# Side-chain changes in a minibinder against a glutaredoxin domain-containing protein

The target is a glutaredoxin domain-containing protein from Verrucomicrobiota.

Target sequence: MHGLNRKIGDSPTTFIVALLHPFSLTSIVMNTPILYIKSGCPWCTEALSFFSANNVRLETREVRSNKAFMEQMVKHSNQTKTPTFVHGQFVVADFDIGEFKAALNQAPAVKAELGL

Starting binder sequence: RIVTIEIEDASGRRETFEISEEDPEAFNRIYRRAIRRFRNRSRIRRFFRRAWRILFEGEEDGDENPTLRYIER

Structure prediction before any mutation:
Amino acid sequence: MHGLNRKIGDSPTTFIVALLHPFSLTSIVMNTPILYIKSGCPWCTEALSFFSANNVRLETREVRSNKAFMEQMVKHSNQTKTPTFVHGQFVVADFDIGEFKAALNQAPAVKAELGL
Amino acid sequence: RIVTIEIEDASGRRETFEISEEDPEAFNRIYRRAIRRFRNRSRIRRFFRRAWRILFEGEEDGDENPTLRYIER
């Protein structure tokens, strides 16, 4: 990879798609990124540590214990693996931090918004 | 389902773990301890990512309770 960018740009698992909320009420949720995680997932732990160290505020949603959160993640990303990061139209699924950083390089506006 | 993980570092020190799909926190603890001990972090990280996918992401391995082995040179 090459494979880091494949997860965001080329396949159905990562999209620049205005799927949800084109006409949503103005919601505070649109300003806070969401990280979908599974309990015990080491890459989720690494992602949380990375975001905390860089002062990125986000909401975590554990999908193994909450069926609605799993359904949300699948709607955003068309897959069930974690960690999956969602912020507006920017979606990065099934990532490690190296893959996440590569995805941000393809979305400079989002990167700047996160202070990264 | 249970995955048995055997890891051997460059000094020849070997450890064996049995990890159940019912205990994902045990997986995390074993991974975190292992990754700090091994020199080639990308290689052992890929090994554990495969084990995670078998146990928790529904990937098939063929064996009901597979044994995965990692040896660092």
């Amino acid at each position: 990879m090459h494979g880091l960018n494949r997860k965001i740009g080329d396949s159905p698992t990562t999209f620049i798609v205005a799927l949800l909320h084109p006409f949503s009420l103005t919601s505070i949720v649109m300003n806070t990124p969401i990280l979908y995680i599974k309990s015990g997932c080491p890459w989720c732990t690494e992602a949380l540590s990375f975001f905390s160290a860089n002062n990125v505020r986000l909401e975590t949603r554990e999908v193994r214990s909450n069926k609605a959160f799993m359904e949300q993640m699948v709607k955003h990303s068309n897959q069930t693996k974690t960690p999956t990061f969602v912020h507006g139209q920017f979606v990065v699924a099934d990532f490690d931090i190296g893959e996440f950083k590569a995805a941000l390089n393809q979305a400079p506006a989002v990167k700047a918004e996160l202070g990264l | 389902r249970i995955v048995t993980i055997e890891i051997e570092d460059a000094s020849g020190r070997r450890e064996t773990f049995e990890i159940s799909e019912e205990d994902p926190e045990a997986f995390n603890r074993i991974y975190r301890r292992a990754i700090r001990r091994f020199r080639n972090r990308s290689r052992i990280r890929r090994f554990f990512r495969r084990a995670w996918r078998i146990l928790f992401e529904g990937e098939e391995d063929g064996d009901e309770n597979p044994t995965l082995r990692y040896i660092e040179r």

All structures and outcomes described here are computed predictions, and none has been tested by experiment.

## The two helices and a neighbouring loop

For p.Ser42Arg, in the binder's second helix, the predicted outcome is essentially no change in affinity. Neither the serine nor the longer, positively charged arginine keeps a steady contact with the target, which probably explains the indifference. The starting sequence remains the best design so far.

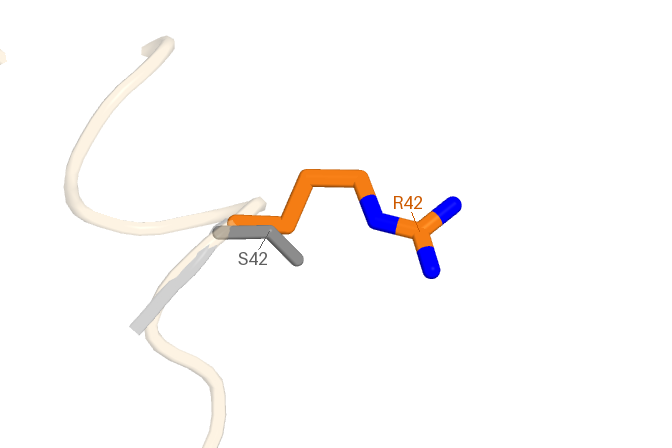
Close-up of p.Ser42Arg, with the old side chain in gray and the new one in orange; target residues, blue in these close-ups, are too distant to appear here. The close-ups each come from a single predicted structure, whose polar contacts are dashed; some don't hold up in repeat predictions, and the text doesn't count them.

The p.Asn28Tyr mutant, altered in the first helix, is predicted to bind the target worse. Binder Asn28 rests against target Gly40 and hydrogen-bonds to target Thr45. Tyrosine gives up the Thr45 bond, instead bonding to the Gly40 backbone and leaning on target Pro42. Binder Glu25 and Phe27 also lose their contacts, although the second helix gains some around target Asp94, Asp96 and Glu99. The bulky ring seems to shift the binder at the first helix's expense, and Asn28 stays.

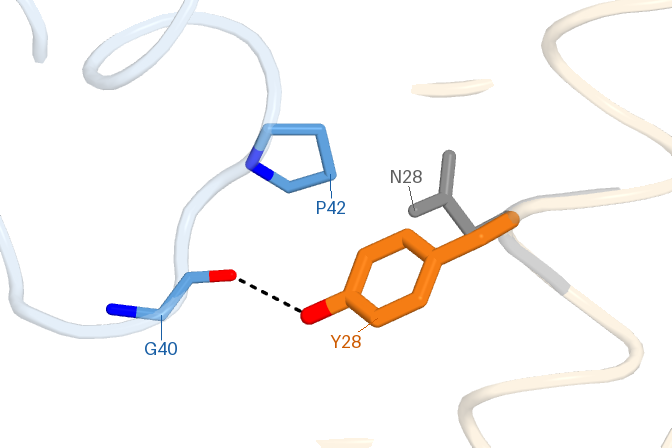
Close-up of p.Asn28Tyr beside target Gly40 and Pro42, with the old binder superimposed on the new pose.

When the binder is altered by p.Glu59Asp, its modelled grip stays much as it was. This loop residue forms a salt bridge with target Lys81 as either glutamate or aspartate, so the loop apparently accommodates a shorter acid. The change is not adopted.

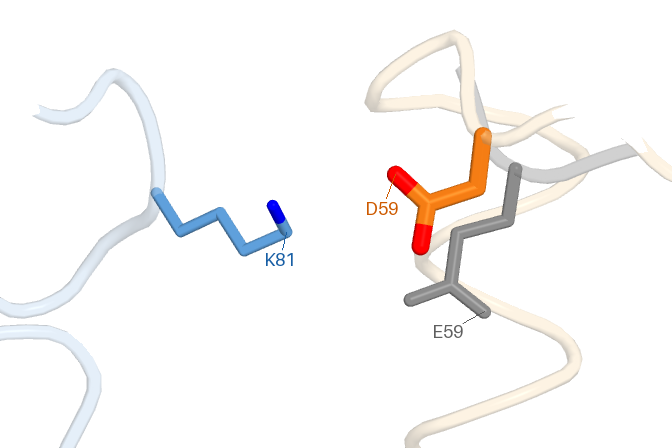
Close-up of p.Glu59Asp with target Lys81.

## Contacts near target Pro42 and Lys38

For p.Phe27Tyr, the prediction is a loss of affinity. Binder Phe27, in the first helix, lays its ring against target Pro42, whereas the tyrosine mutant cannot be placed on the target with confidence. The added hydroxyl may be too large or too polar for this spot, but no dependable contacts are available to confirm that. Phe27 is retained.

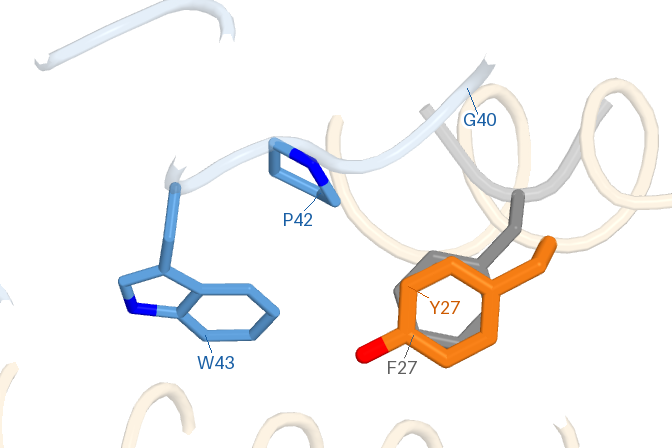
Close-up of p.Phe27Tyr with target Gly40, Pro42 and Trp43.

The p.Glu57His mutant is expected to bind the target less well. Binder Glu57, in the second helix, forms a salt bridge with target Lys38 and lies against target Lys81. Histidine still touches both lysines and hydrogen-bonds to Lys38, as the backbone of binder Phe56 now does, while binder Asn28 loses its bond to target Thr45. Neutral hydrogen bonds appear to be a poor exchange for a negative charge between two lysines, and the change is discarded.

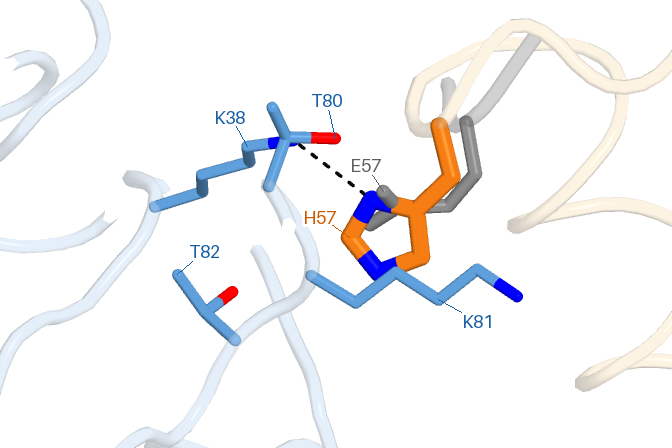
Close-up of p.Glu57His with target Lys38, Thr80, Lys81 and Thr82.

Altering the binder by p.Pro24Leu greatly loosens its predicted grip. Binder Pro24, in the first helix, sits against target Ser39, and with leucine there the model finds no reliable binding arrangement. Proline is compact and restricts the backbone, so the cause could be extra bulk, lost rigidity or both. The proline stays.

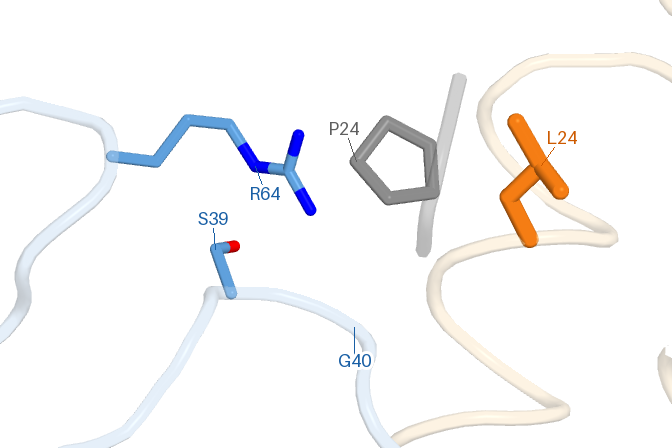
Close-up of p.Pro24Leu near target Ser39, Gly40 and Arg64, with the mutant superimposed on the earlier design's pose.

For p.Phe27Leu, the computed affinity is about the same. Leucine does not maintain the ring's contact with target Pro42, and binder Asn28 slips away from target Gly40. Possibly in compensation, binder Trp52 reaches target Lys38, binder Phe56 meets target Arg64, and binder Glu57 bonds to the backbone of target Thr82. Taken with the tyrosine mutant, this suggests that position 27 tolerates a smaller hydrophobic residue more readily than a larger, more polar one. The best design so far keeps Phe27.

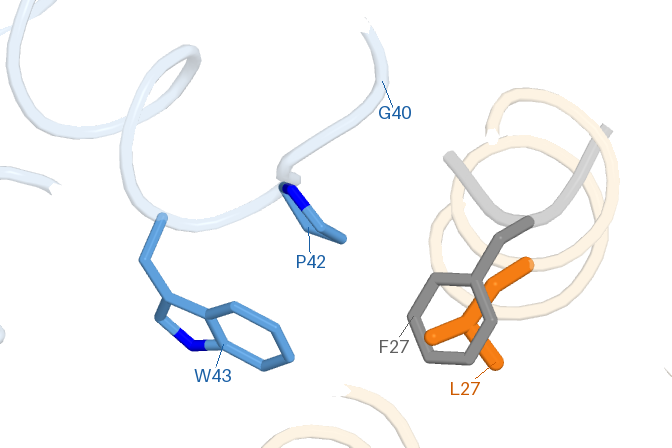
Close-up of p.Phe27Leu with target Gly40, Pro42 and Trp43.

The p.Glu57Leu mutant is predicted to bind far worse. Leucine can offer target Lys38 neither the glutamate's salt bridge nor the histidine's hydrogen bond, and the complex is no longer modelled with confidence. Hydrophobic bulk alone seems inadequate beside these lysines, so the change is dropped.

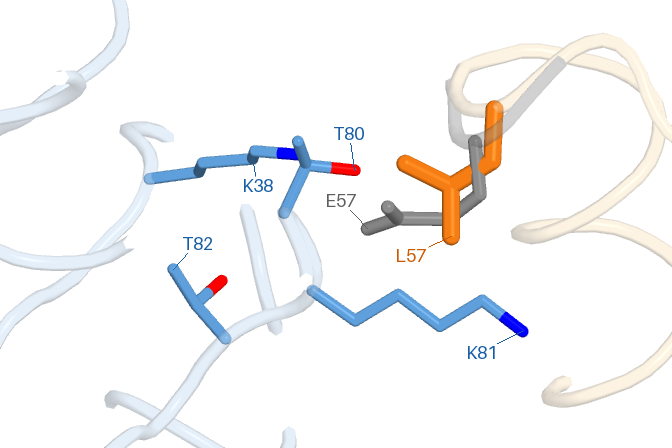
Close-up of p.Glu57Leu near target Lys38, Thr80, Lys81 and Thr82, with the mutant superimposed on the earlier design's pose.

With p.Glu57Arg, the binder's expected grip is much weakened. The salt bridge to target Lys38 is no longer possible, and the binder's placement again becomes uncertain. Arginine would plausibly be repelled by target Lys38 and Lys81. Every replacement tried at this position removes the negative charge and fares worse, which points to that charge as the useful property. Glu57 remains.

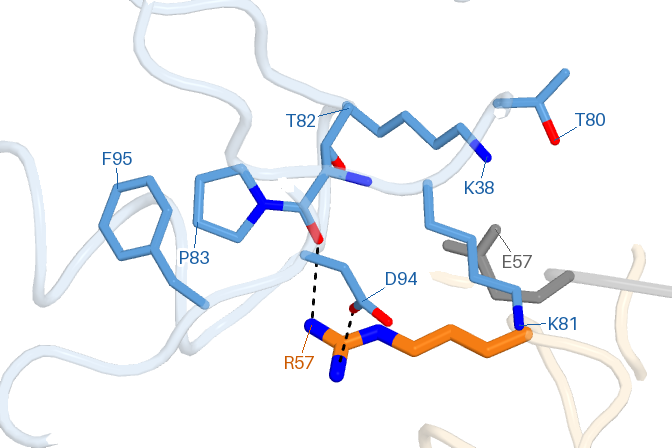
Close-up of p.Glu57Arg with nearby target residues, including Lys38, Lys81, Thr82 and Asp94.

## Around target Gly40 and Trp43

For p.Glu25Asp, the model predicts little change in affinity. Binder Glu25, in the first helix, hydrogen-bonds to target Ser39 and the backbone of target Gly40. The shorter aspartate only grazes Gly40, while binder Arg45 gains a contact with target Asp96. The lost bonds may be worth little, perhaps because water competes for them. The change is not carried forward.

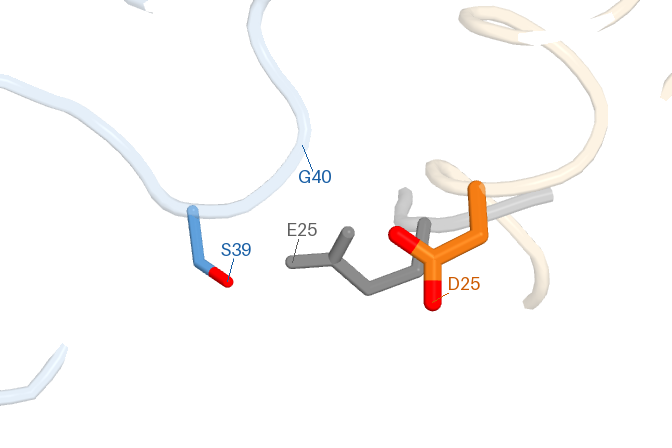
Close-up of p.Glu25Asp with target Ser39 and Gly40.

The p.Trp52Asn mutant binds the target far worse in the prediction. Binder Trp52, in the second helix, spreads its indole ring across target Gly40, Cys41, Pro42 and Trp43. With asparagine, no trustworthy complex emerges. A small polar amide cannot cover this largely nonpolar stretch, and the tryptophan is probably a central anchor. It is kept.

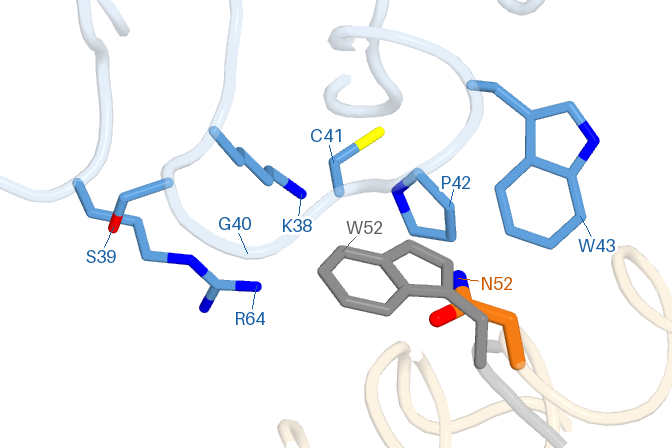
Close-up of p.Trp52Asn with target Lys38 through Trp43 and Arg64.

When the binder is altered by p.Phe48Leu, its modelled grip is greatly tightened. This second-helix residue only brushes target Trp43, both before and after, so its own contacts do not explain the result. The differences lie elsewhere: the backbone of binder Glu21 hydrogen-bonds to target Arg64, binder Trp52 extends to target Lys38, and binder Glu57 bonds to the backbone of target Thr82. The smaller side chain may let the helices settle more favorably, although the Trp52 and Glu57 contacts also arise with p.Phe27Leu without a net gain. This mutant becomes the best design so far.

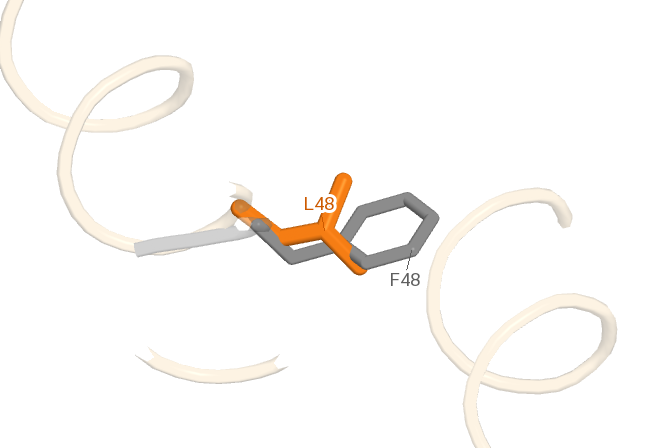
Close-up of p.Phe48Leu, with no target residue near enough to be drawn.

For p.Asp63Gly, made on the Leu48 background, the predicted affinity is essentially unchanged. Neither residue at this loop position engages the target steadily, so the lost charge and added flexibility seem to matter little. Asp63 stays.

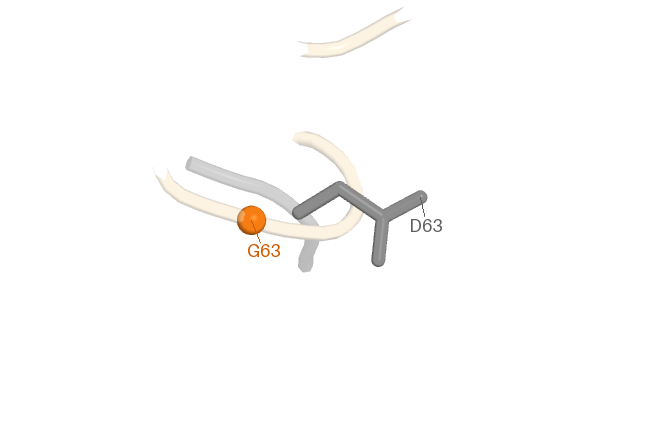
Close-up of p.Asp63Gly, with no target residue within drawing distance.

The p.Asn28Glu mutant is predicted to bind the target better. In the best design so far, binder Asn28 touches target Gly40 and Pro42 and hydrogen-bonds to target Thr45. Glutamate keeps the Gly40 contact and the Thr45 bond but leaves Pro42. Meanwhile, binder Pro24 gains a contact with target Arg64, and binder Glu25 loses its bond to the Gly40 backbone. A carboxylate may accept the threonine's hydrogen bond more strongly than an amide, a reading consistent with the poorer tyrosine mutant, which lacks that bond. Glu28 joins Leu48 in the best design so far.

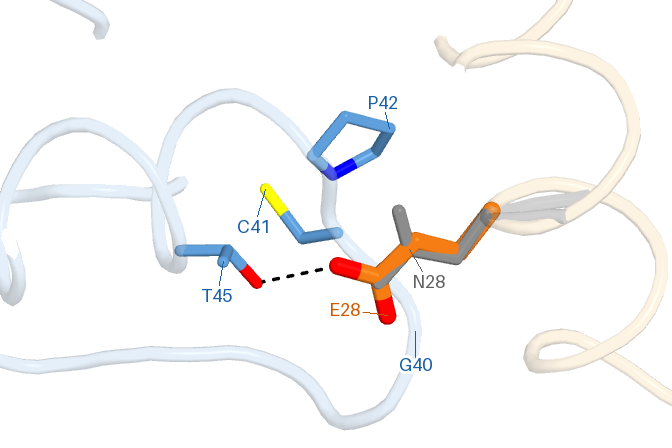
Close-up of p.Asn28Glu with target Gly40, Cys41, Pro42 and Thr45.

## The target's acidic patch and the binder's periphery

Altering the binder by p.Arg49Leu loosens its computed grip. Binder Arg49, in the second helix, lies against target Trp43, forms salt bridges with target Asp94, Asp96 and Glu99, and hydrogen-bonds to the Asp94 backbone. Leucine preserves only the Trp43 contact. A new contact between binder Phe56 and target Arg64 apparently cannot make up for leaving the acidic patch without its positive partner, and Arg49 is retained.

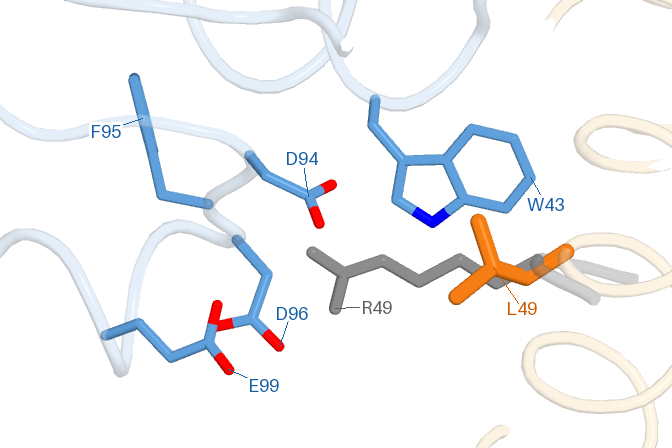
Close-up of p.Arg49Leu with target Trp43, Asp94, Phe95, Asp96 and Glu99.

For p.Ile44Leu, no appreciable change in affinity is expected. The swap exchanges similar hydrophobic residues in the second helix, and neither has a lasting contact with the target. It is not adopted.

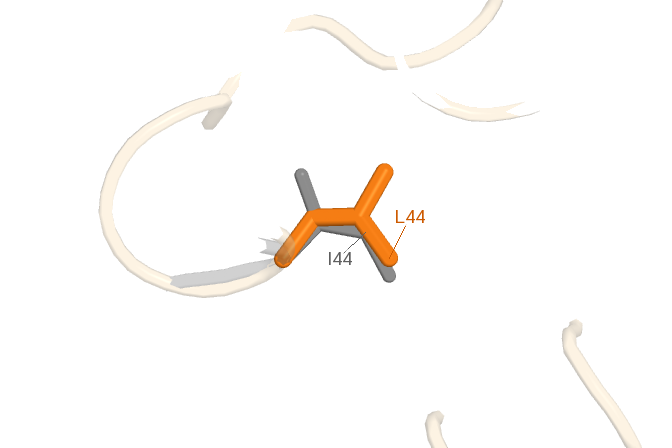
Close-up of p.Ile44Leu, with no target residue close enough to show.

The p.Asp61Pro mutant is predicted to bind about as well as the best design so far. Proline removes a charge and should stiffen this loop, but neither residue makes steady contact with the target. Asp61 remains.

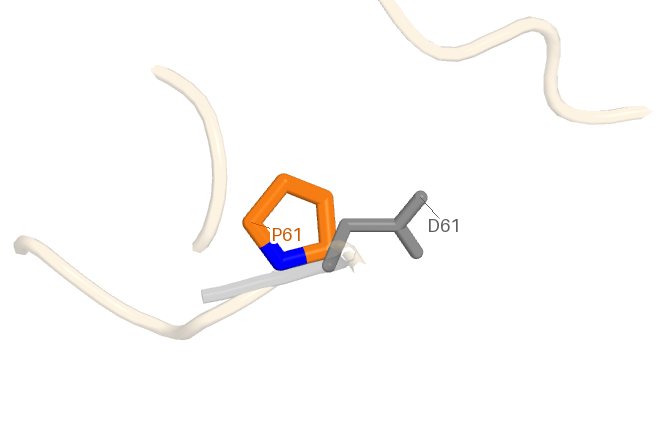
Close-up of p.Asp61Pro, with no target residue in drawing range.

With p.Phe17Tyr, the binder's modelled grip is largely preserved. This position in the second strand has no consistent target contact with either ring, which is presumably why a hydroxyl is tolerated here and not at position 27. The change is not kept.

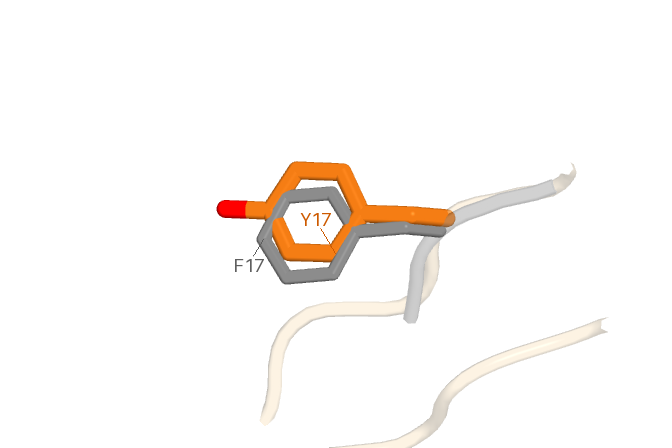
Close-up of p.Phe17Tyr, with no target residue near enough to appear.

## What the target wants from a binder

The best design overall is p.Asn28Glu+p.Phe48Leu, which has a confidently modelled interface and is predicted to bind far better than the starting design.

Final binder sequence: RIVTIEIEDASGRRETFEISEEDPEAFERIYRRAIRRFRNRSRIRRFLRRAWRILFEGEEDGDENPTLRYIER

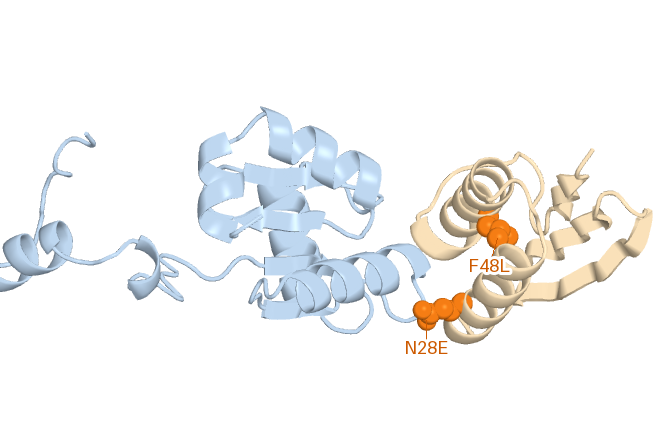
The whole final complex, with the target in pale blue, the binder in pale orange and the side chains changed by p.Asn28Glu+p.Phe48Leu as orange spheres.

The predictions favor a broad hydrophobic cover over target Gly40 to Trp43, supplied by binder Trp52 with support from Phe27 and Tyr31. Around it they favor complementary charges: glutamate at binder position 57 beside target Lys38 and Lys81, and arginine at position 49 facing target Asp94, Asp96 and Glu99. Binder Tyr31 and Arg45 also engage target Glu46, and binder Arg53 pairs with target Asp94, but these positions are untested.

The predictions further favor proline at binder position 24, a slender hydrogen-bond acceptor such as glutamate at 28 for target Thr45, and leucine over phenylalanine at 48, whose benefit seems indirect. Either acid serves at 25 and 59, leucine is tolerated at 27, and the changes tried at 17, 42, 44, 61 and 63 make little difference. The changes to avoid, on these predictions, are tyrosine at 27 or 28, leucine at 24, a small polar residue at 52, and loss of the charge at 49 or 57.